Interviewer: The binder, an antibody Fv, covers a patch of helix, strand and loop on an AsnC family protein from Paracoccus.

The target sequence is: MRPVFVQFRCAPGKTYEVADAIYDREIVSELYSTSGDFDLLAKIYIPEDADVGHFLSEKLFDIPHISRTLTTMTFRAF

The starting design is: VH: DVQLQESGPSLVKPSQTLSLTCSVTGDSIRLGYWSWIRKFPGNRLEYMGYVGNPEDIAYNPSLKSRISITRDTSKNQYYLDLNSVTTEDTATYYCANRQGTYWGQGTLVTVSA VL: DIVLTQSPATLSVTPGNSVSLSCRASQSVGFGLHWYQQKSHESPRLLIKAISKRLSGIPSRFSGSGSGTDFTLSINSVETEDFGMYFCQQAGLRSSTFGGGTKLEIK

Backbone model:
Amino acid sequence: MRPVFVQFRCAPGKTYEVADAIYDREIVSELYSTSGDFDLLAKIYIPEDADVGHFLSEKLFDIPHISRTLTTMTFRAF
Amino acid sequence: DVQLQESGPSLVKPSQTLSLTCSVTGDSIRLGYWSWIRKFPGNRLEYMGYVGNPEDIAYNPSLKSRISITRDTSKNQYYLDLNSVTTEDTATYYCANRQGTYWGQGTLVTVSA
Amino acid sequence: DIVLTQSPATLSVTPGNSVSLSCRASQSVGFGLHWYQQKSHESPRLLIKAISKRLSGIPSRFSGSGSGTDFTLSINSVETEDFGMYFCQQAGLRSSTFGGGTKLEIK
Repeated sequence: MRPVFVQFRCAPGKTYEVADAIYDREIVSELYSTSGDFDLLAKIYIPEDADVGHFLSEKLFDIPHISRTLTTMTFRAF
Repeated sequence: DVQLQESGPSLVKPSQTLSLTCSVTGDSIRLGYWSWIRKFPGNRLEYMGYVGNPEDIAYNPSLKSRISITRDTSKNQYYLDLNSVTTEDTATYYCANRQGTYWGQGTLVTVSA
Repeated sequence: DIVLTQSPATLSVTPGNSVSLSCRASQSVGFGLHWYQQKSHESPRLLIKAISKRLSGIPSRFSGSGSGTDFTLSINSVETEDFGMYFCQQAGLRSSTFGGGTKLEIK
């Protein structure tokens, strides 16, 4: 299992609805509301044998009201 | 249909370690988040913590020095170890997914000399 | 630490009447406020998630409302199967606390 970080931009007024839908998927370790260009930041552990793009698309990206995502891969913890 | 079932001793002596097993059927525990909750006499509920994988564990701060939650994906089981128990740890122990939609039946553990 | 205070501790009601159960948080909790029912000798049952979202199979007489620190579970026209304990829960992904519960009993 390795962590990736996903930022979500949500439709106006929909951030809590999107956050609740992310909670329901039961794959998220941590979830925060954020300022700036994105509204949510999620920490997600992904199986090492999984395709990250496919895993996230299958598990998260069908949630309505997401207008943009940014996925940050990780390589080494310090 | 996801089902959870607690198993383990019903009686534990003070200062010993309480060890319980949650057996999960109907889905793999590999990707989910799996919790332990206990209910004291007098109907007070306490969230004890969860395990998702070894790096993704969280414990109630009040238990942090005594608790360990682990899993074995090959057996589709996860475990509670609570060290150095006292009579105040007497409770019904539940396993549940973190979302709270699936619960085991609960197992009463009495801590008594 | 967020403390959830439920009131009243016990609520006696005649079937057919409506009731409201209160849950007050020591600080604002966002949307992660849930309601459970627990009858004697049963496991807790999630009724309402995220303040107002009723789960599938939960009767429409149950509804949740509130924001910030003040939350309410409403039961319109209480039925005999509704008697038991009710708990609110504040749940983040990494931590959770429960209220002390309200016992709903026949008057």

What lies on that surface?

Designer: One helix presents Tyr16, Asp20, Tyr23 and Asp24. Next comes the stretch from Glu26 to Glu30, with Met1, Tyr45, Pro47, Asp49 and Phe55 completing the patch. Target residues have no prefix, while H: and L: mark the binder's heavy and light chains, each numbered sequentially. All structures and outcomes here are computed, not measured. Each step is compared with the template, the best design so far.

Interviewer: We begin with glutamate in place of both H:Arg30, which rests on Pro47 and forms a salt bridge with Asp49, and H:Thr101, which has no steady contact. What is the impact on binding strength?

Designer: Predicted strength is about the same, so the template stays. Neither glutamate engages the target, and a few contacts elsewhere fade. The Asp49 bridge therefore seems dispensable.

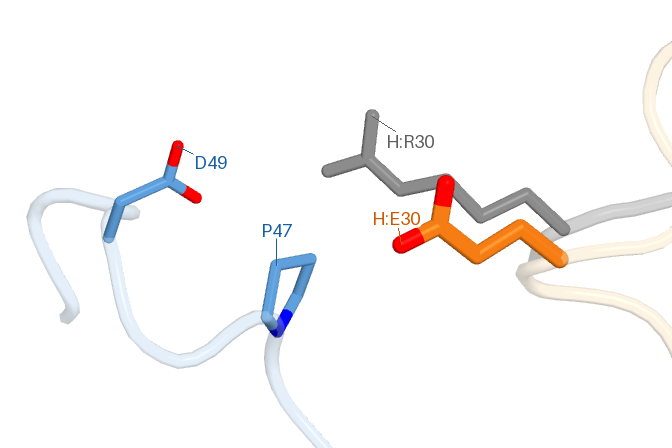
Glutamate in place of H:Arg30 near Pro47 and Asp49, with the old side chain gray, the new orange and target residues blue. In every panel, a dashed line is a polar contact in that particular model; a bond that most other predictions lack is treated as absent in the text.

Interviewer: Would lysine in place of H:Arg30, with glutamate in place of H:Tyr33, mature affinity? The tyrosine lies along Glu26, Ile27, Val28 and Ser29, hydrogen-bonding to the Ser29 backbone.

Designer: No, predicted affinity erodes sharply, and no reliable bound arrangement emerges. Lysine keeps the positive charge, so the likelier culprit is trading a broad ring for an acid beside Glu26.

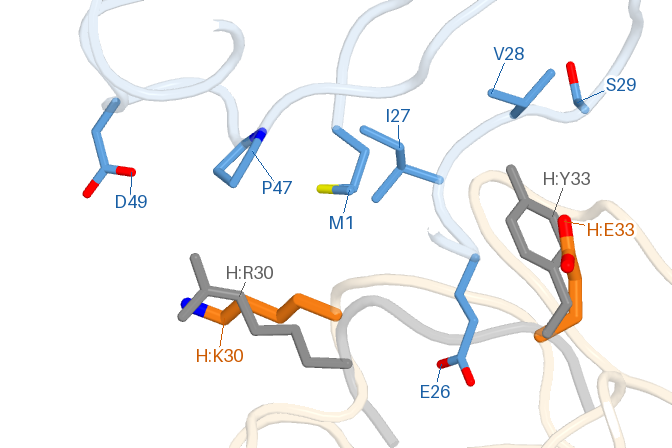
Glutamate in place of H:Tyr33 and lysine in place of H:Arg30, with Glu26 to Ser29, Pro47 and Asp49.

Interviewer: Histidine in place of H:Arg30, plus glutamate in place of H:Gly32, which grazes Glu26, would impair recognition. True?

Designer: True, predicted recognition is impaired, and the binder's placement is uncertain. The glutamate may crowd or repel Glu26.

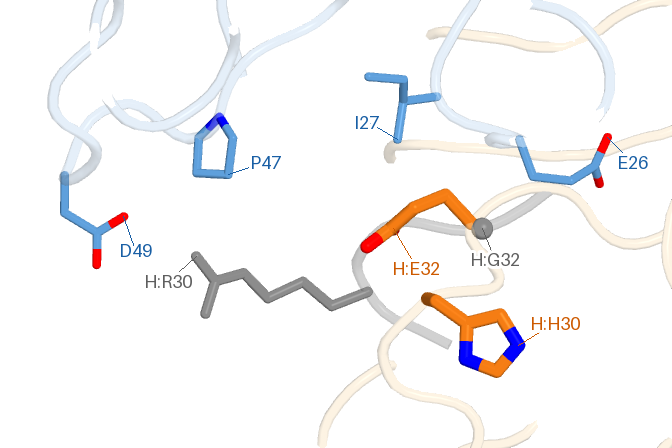
Histidine in place of H:Arg30 and glutamate in place of H:Gly32, overlaid on the template's pose near Glu26 and Asp49.

Interviewer: H:Asn53 leans on Met1, while H:Asp56 hydrogen-bonds to Ser29 and sits against it and Tyr45. With leucine in place of H:Asn53 and arginine in place of H:Asp56, does the binder hold on as well?

Designer: No, it is predicted to hold far less well, without a trustworthy pose. Long, positive arginine may be a poor substitute for a short hydrogen-bond acceptor, though leucine could contribute.

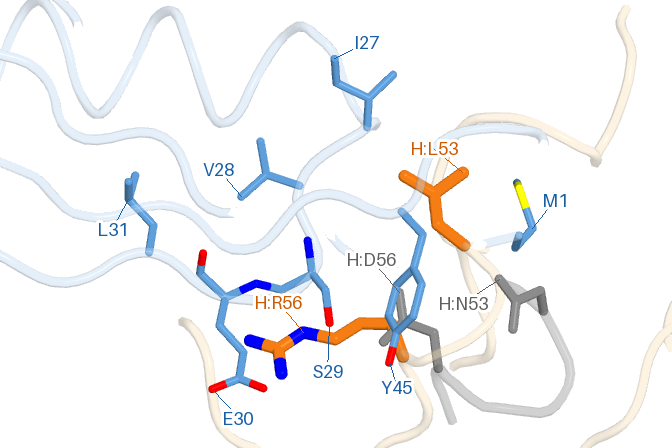
Leucine in place of H:Asn53 and arginine in place of H:Asp56, overlaid on the template's pose near Met1, Ser29 and Tyr45.

Interviewer: What is the impact of isoleucine in place of H:Arg30, the partner of Asp49, and proline in place of L:Gly30, which brushes Tyr16?

Designer: Predicted binding strength is essentially unaffected, and the template stands. Proline settles against Tyr16, isoleucine only skims Met1, and H:Gln99 loses its hydrogen bond to Asp24. Gains and losses may cancel.

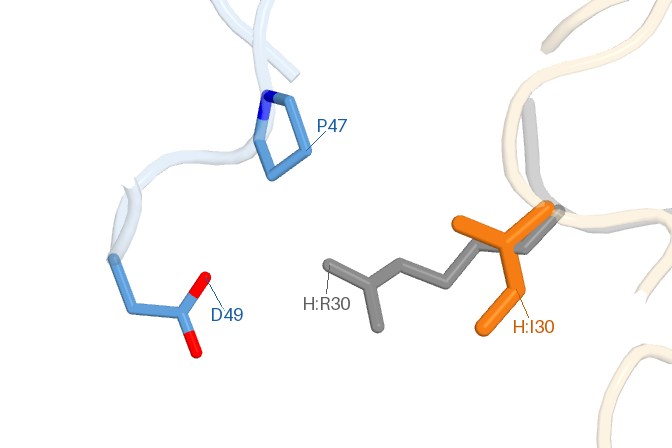
Isoleucine in place of H:Arg30, with Pro47 and Asp49.

Interviewer: Is it affinity-maturing to put methionine in place of that L:Gly30 and asparagine in place of H:Gly52, which has no steady contact?

Designer: Yes, predicted affinity rises greatly, and both mutations enter the template. Methionine lies against Tyr16, asparagine lightly touches Met1 and Tyr45, and H:Glu55 gains a backbone hydrogen bond to Tyr45, although some other contacts lapse. A flexible, nonpolar side chain plausibly suits the Tyr16 ring, but either mutation could drive the gain.

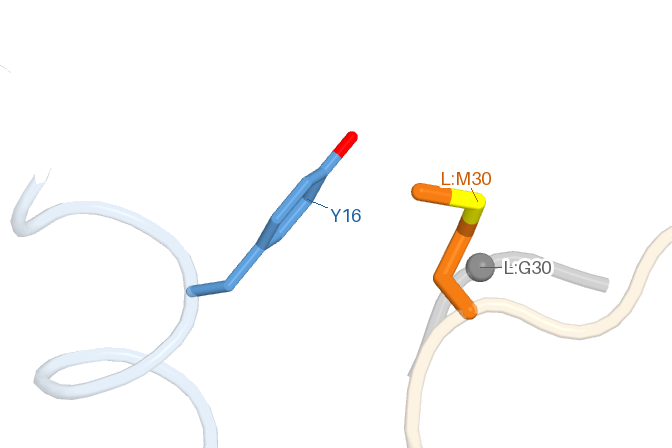
Methionine in place of L:Gly30, with Tyr16.

Interviewer: Arginine in place of H:Tyr33, the ring along Glu26 to Ser29, and glycine in place of H:Asp56, which contacts Ser29 and Tyr45, would impair recognition. True?

Designer: True, severely so in the prediction, which finds no dependable pose. Removing both partners of Ser29 probably undermines the center of the interface.

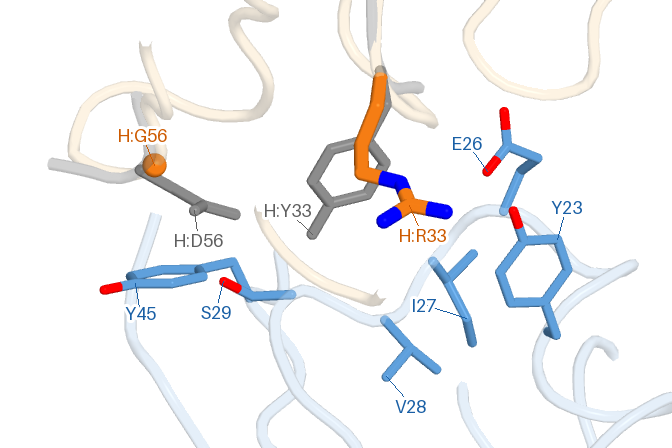
Arginine in place of H:Tyr33 and glycine in place of H:Asp56, overlaid on the template's pose near Glu26 to Ser29 and Tyr45.

Interviewer: Does it hold on as well with alanine in place of that same H:Tyr33 and proline in place of H:Gly32, at the edge of Glu26?

Designer: No, the modelled hold is much weaker and the placement unresolved. Alanine cannot cover what the ring does, and proline may distort the loop.

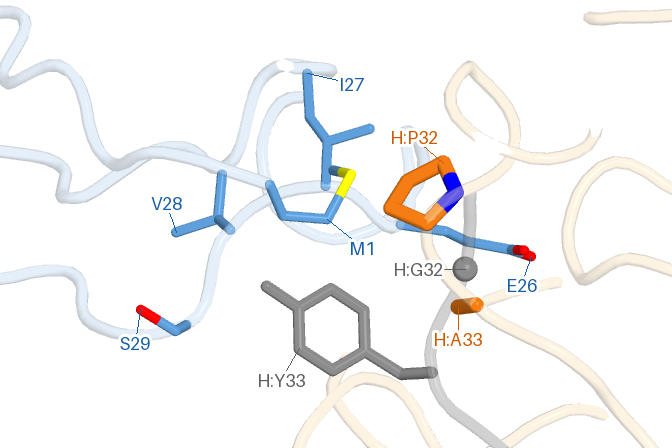
Alanine in place of H:Tyr33 and proline in place of H:Gly32, with Met1 and Glu26 to Ser29.

Interviewer: H:Asn52 lightly touches Met1 and Tyr45, and L:Leu93 nestles against Tyr23, Ser29, Glu30 and Leu31. What is the impact of aspartate in place of H:Asn52 and glutamate in place of L:Leu93?

Designer: Predicted binding strength decreases. Aspartate keeps the light contacts, but glutamate finds no steady partner, perhaps repelled by Glu30. New hydrogen bonds from H:Arg98 to Tyr23 and from L:Arg94 to the Ser29 backbone do not compensate.

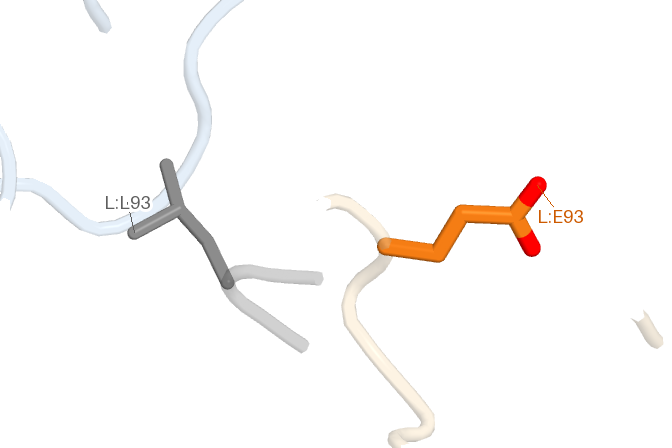
Glutamate in place of L:Leu93, with the old binder overlaid on the new pose and no target residue close enough to draw.

Interviewer: Would lysine in place of that leucine, with asparagine in place of H:Asp56, the hydrogen-bond partner of Ser29, mature affinity?

Designer: No, computed affinity falls steeply. Lysine makes no lasting contact, asparagine keeps Tyr45 but loses Ser29, and the H:Glu55 backbone bond goes. Neither charge seems to suit L:93, and H:56 may need its carboxylate.

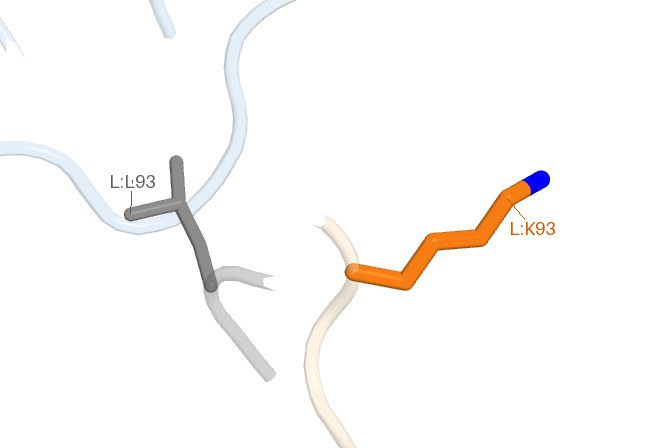
Lysine in place of L:Leu93, with the old binder overlaid on the new pose and no target residue within drawing range.

Interviewer: Phenylalanine in place of H:Tyr50, which brushes Ser29, and serine in place of L:Gly92, which brushes Tyr23, would impair recognition. True?

Designer: True, according to the prediction. Neither new residue makes steady contact, H:Tyr33 slips off Ser29, and both the H:Arg98 bond to the Val28 backbone and the H:Glu55 bond to Tyr45 disappear. Serine might disturb a loop shape that relies on glycine.

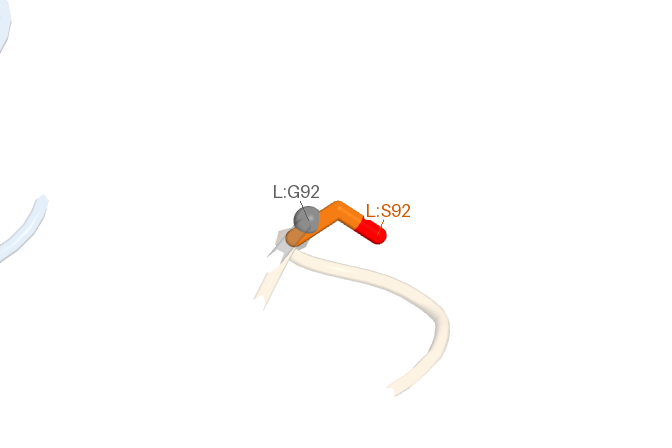
Serine in place of L:Gly92, with no target residue near enough to show.

Interviewer: H:Arg98 forms a salt bridge with Glu26 besides that Val28 bond. Does the binder hold on as well with leucine in place of H:Arg98 and tryptophan in place of L:Leu93, which lies against Tyr23 and Ser29 to Leu31?

Designer: No, its predicted hold is far poorer, with no credible pose. Leucine can make neither of arginine's polar links, and tryptophan may be too bulky.

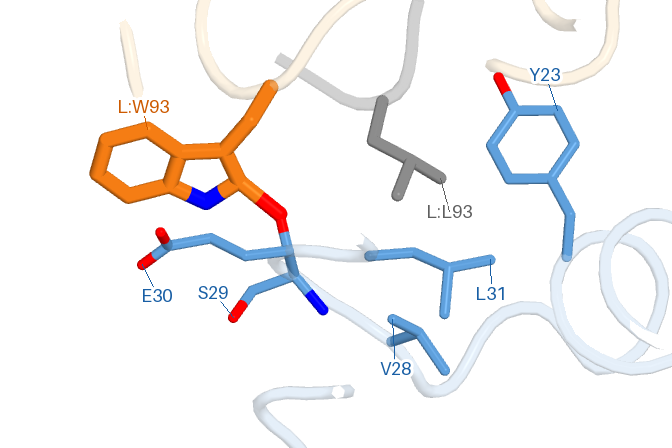
Tryptophan in place of L:Leu93, with Tyr23 and Val28 to Leu31.

Interviewer: What is the impact of phenylalanine in place of H:Tyr50, at the fringe of Ser29, now with arginine in place of L:Lys49, a framework residue bridging to Asp24?

Designer: Predicted binding strength increases, and both join the template. Arginine bridges to Asp20 as well as Asp24, H:Gln99 regains its bond to Asp24, and phenylalanine has no steady contact. Arginine's broad charged tip probably suits two acids one helical turn apart, though it is never tested alone.

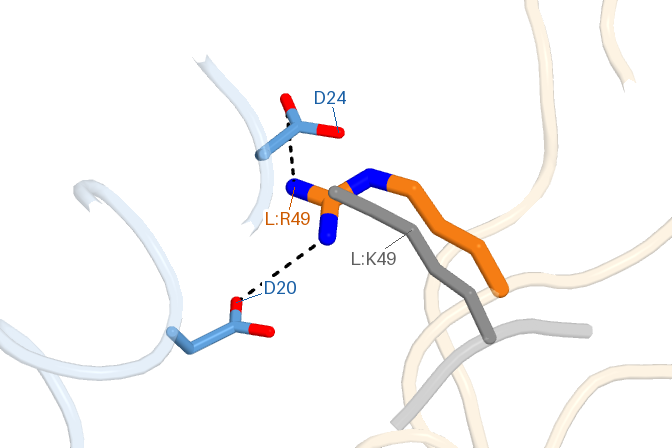
Arginine in place of L:Lys49, with Asp20 and Asp24.

Interviewer: Would proline in place of H:Asp56, which holds Ser29 and Tyr45, and leucine in place of L:Ala91, whose backbone hydrogen-bonds to Tyr23, be affinity-maturing?

Designer: No, predicted affinity drops heavily. Proline loses both partners, leucine merely grazes Tyr23, and H:Arg98 lets go of Val28. Fresh contacts from H:Tyr33 and H:Pro54 suggest a shifted, poorer fit.

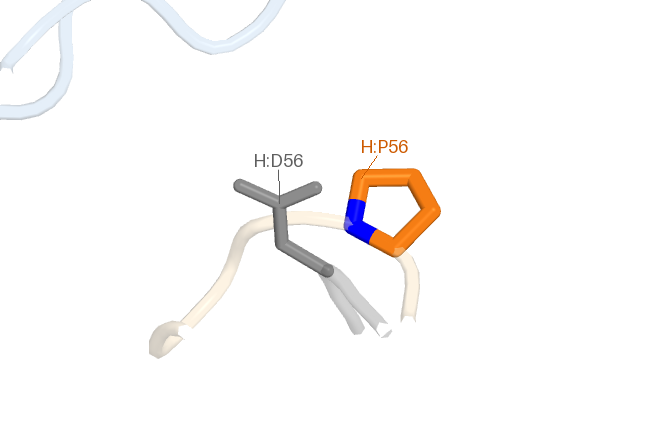
Proline in place of H:Asp56, with the old binder overlaid on the new pose and no target residue close enough to appear.

Interviewer: Leucine in place of that same aspartate, with asparagine in place of H:Arg30, which bridges to Asp49, would impair recognition. True?

Designer: True, predicted recognition suffers badly and the pose is unsettled. Since H:30 tolerates other substitutions, suspicion falls on leucine, which cannot hydrogen-bond to Ser29.

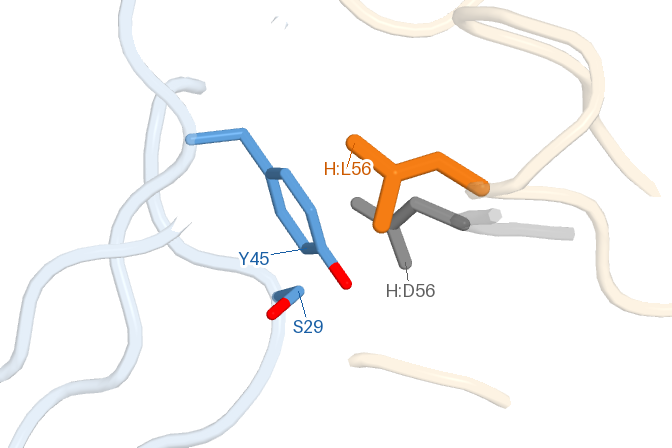
Leucine in place of H:Asp56, with Ser29 and Tyr45.

Interviewer: Does it hold on as well with alanine in place of H:Tyr33 and histidine in place of H:Arg98? Both old residues contact Glu26 and Val28.

Designer: No, it is expected to hold far more weakly, and no convincing complex forms. The ring is gone, and histidine, shorter and mostly neutral, probably cannot replace the salt bridge.

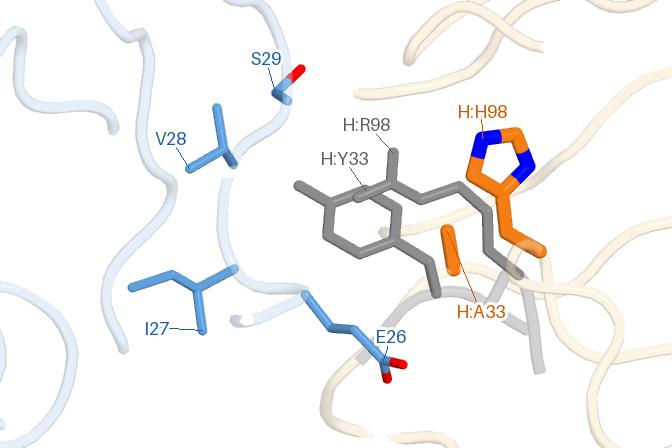
Alanine in place of H:Tyr33 and histidine in place of H:Arg98, with Glu26 to Ser29.

Interviewer: What is the impact of tryptophan in place of H:Tyr33, along Glu26 to Ser29, and asparagine in place of L:Arg49, which bridges Asp20 and Asp24?

Designer: Predicted binding strength decreases greatly. Tryptophan covers the same residues without the backbone bond, while asparagine offers only a hydrogen bond to Asp24. H:Gln99 and H:Glu55 also lose hydrogen bonds. The missing salt bridges are a likely cause, though the larger ring may share the blame.

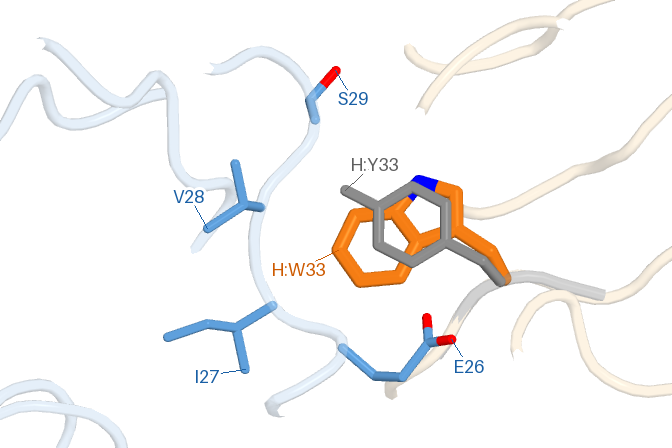
Tryptophan in place of H:Tyr33, with Glu26 to Ser29.

Interviewer: Would phenylalanine in place of that tyrosine, with glycine in place of L:Leu93, which rests on Tyr23 and Ser29 to Leu31, mature affinity?

Designer: Yes, predicted affinity improves, and both are kept. Phenylalanine preserves the packing without the Ser29 backbone bond, so the ring seems to matter more than the hydroxyl. Glycine only skims Tyr23, H:Arg98 now lies against that residue, and the H:Glu55 bond goes. Glycine may leave neighbors room to settle, but the contacts do not clearly explain the gain.

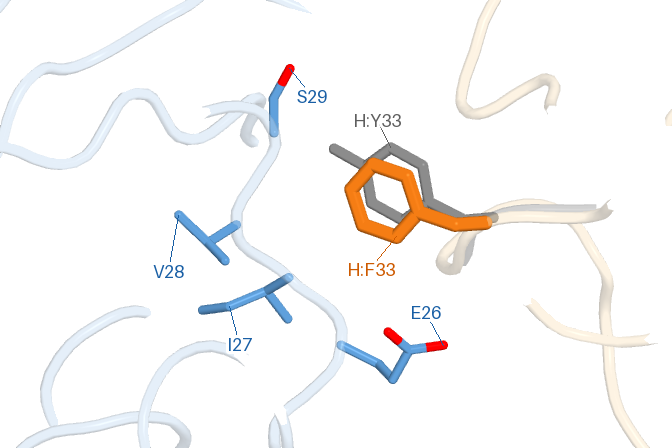
Phenylalanine in place of H:Tyr33, with Glu26 to Ser29.

Interviewer: Which design comes out best overall?

Designer: This one, predicted to bind far better than the start, with a confidently modelled interface. It carries H:Phe33, H:Phe50, H:Asn52, L:Met30, L:Arg49 and L:Gly93.

Its sequence is: VH: DVQLQESGPSLVKPSQTLSLTCSVTGDSIRLGFWSWIRKFPGNRLEYMGFVNNPEDIAYNPSLKSRISITRDTSKNQYYLDLNSVTTEDTATYYCANRQGTYWGQGTLVTVSA VL: DIVLTQSPATLSVTPGNSVSLSCRASQSVMFGLHWYQQKSHESPRLLIRAISKRLSGIPSRFSGSGSGTDFTLSINSVETEDFGMYFCQQAGGRSSTFGGGTKLEIK

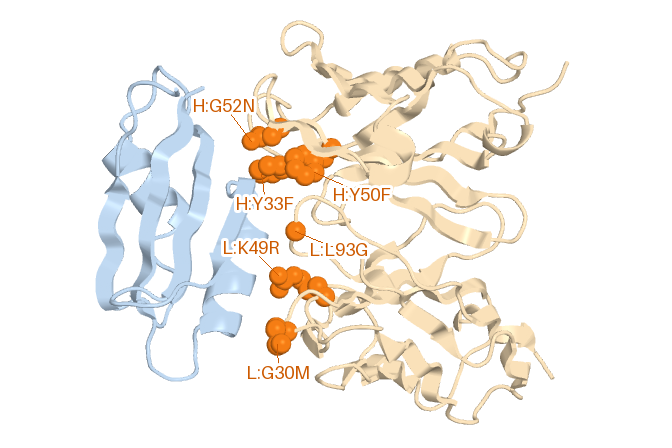
The whole final complex, with the target pale blue, the binder pale orange and side chains that differ from the start as orange spheres.

Interviewer: So what does this target want from a binder?

Designer: The predictions favor a six-membered aromatic ring at H:33 along Glu26 to Ser29, aspartate at H:56 for Ser29 and Tyr45, and arginine at H:98 for Glu26 and the Val28 backbone. On the helix, they favor arginine at L:49 facing Asp20 and Asp24, supported by L:Lys53 and H:Gln99, with nonpolar L:Met30 and L:Phe31 around Tyr16. Asparagine at H:52 and glycines at L:92 and L:93 fit well, while H:30 appears forgiving.

They disfavor small or charged residues at H:33, charge or great bulk at L:93, replacing H:Gly32 or H:Asp56, and losing the positive charge at H:98 or L:49. Because the mutations come in pairs, each of these preferences remains an inference.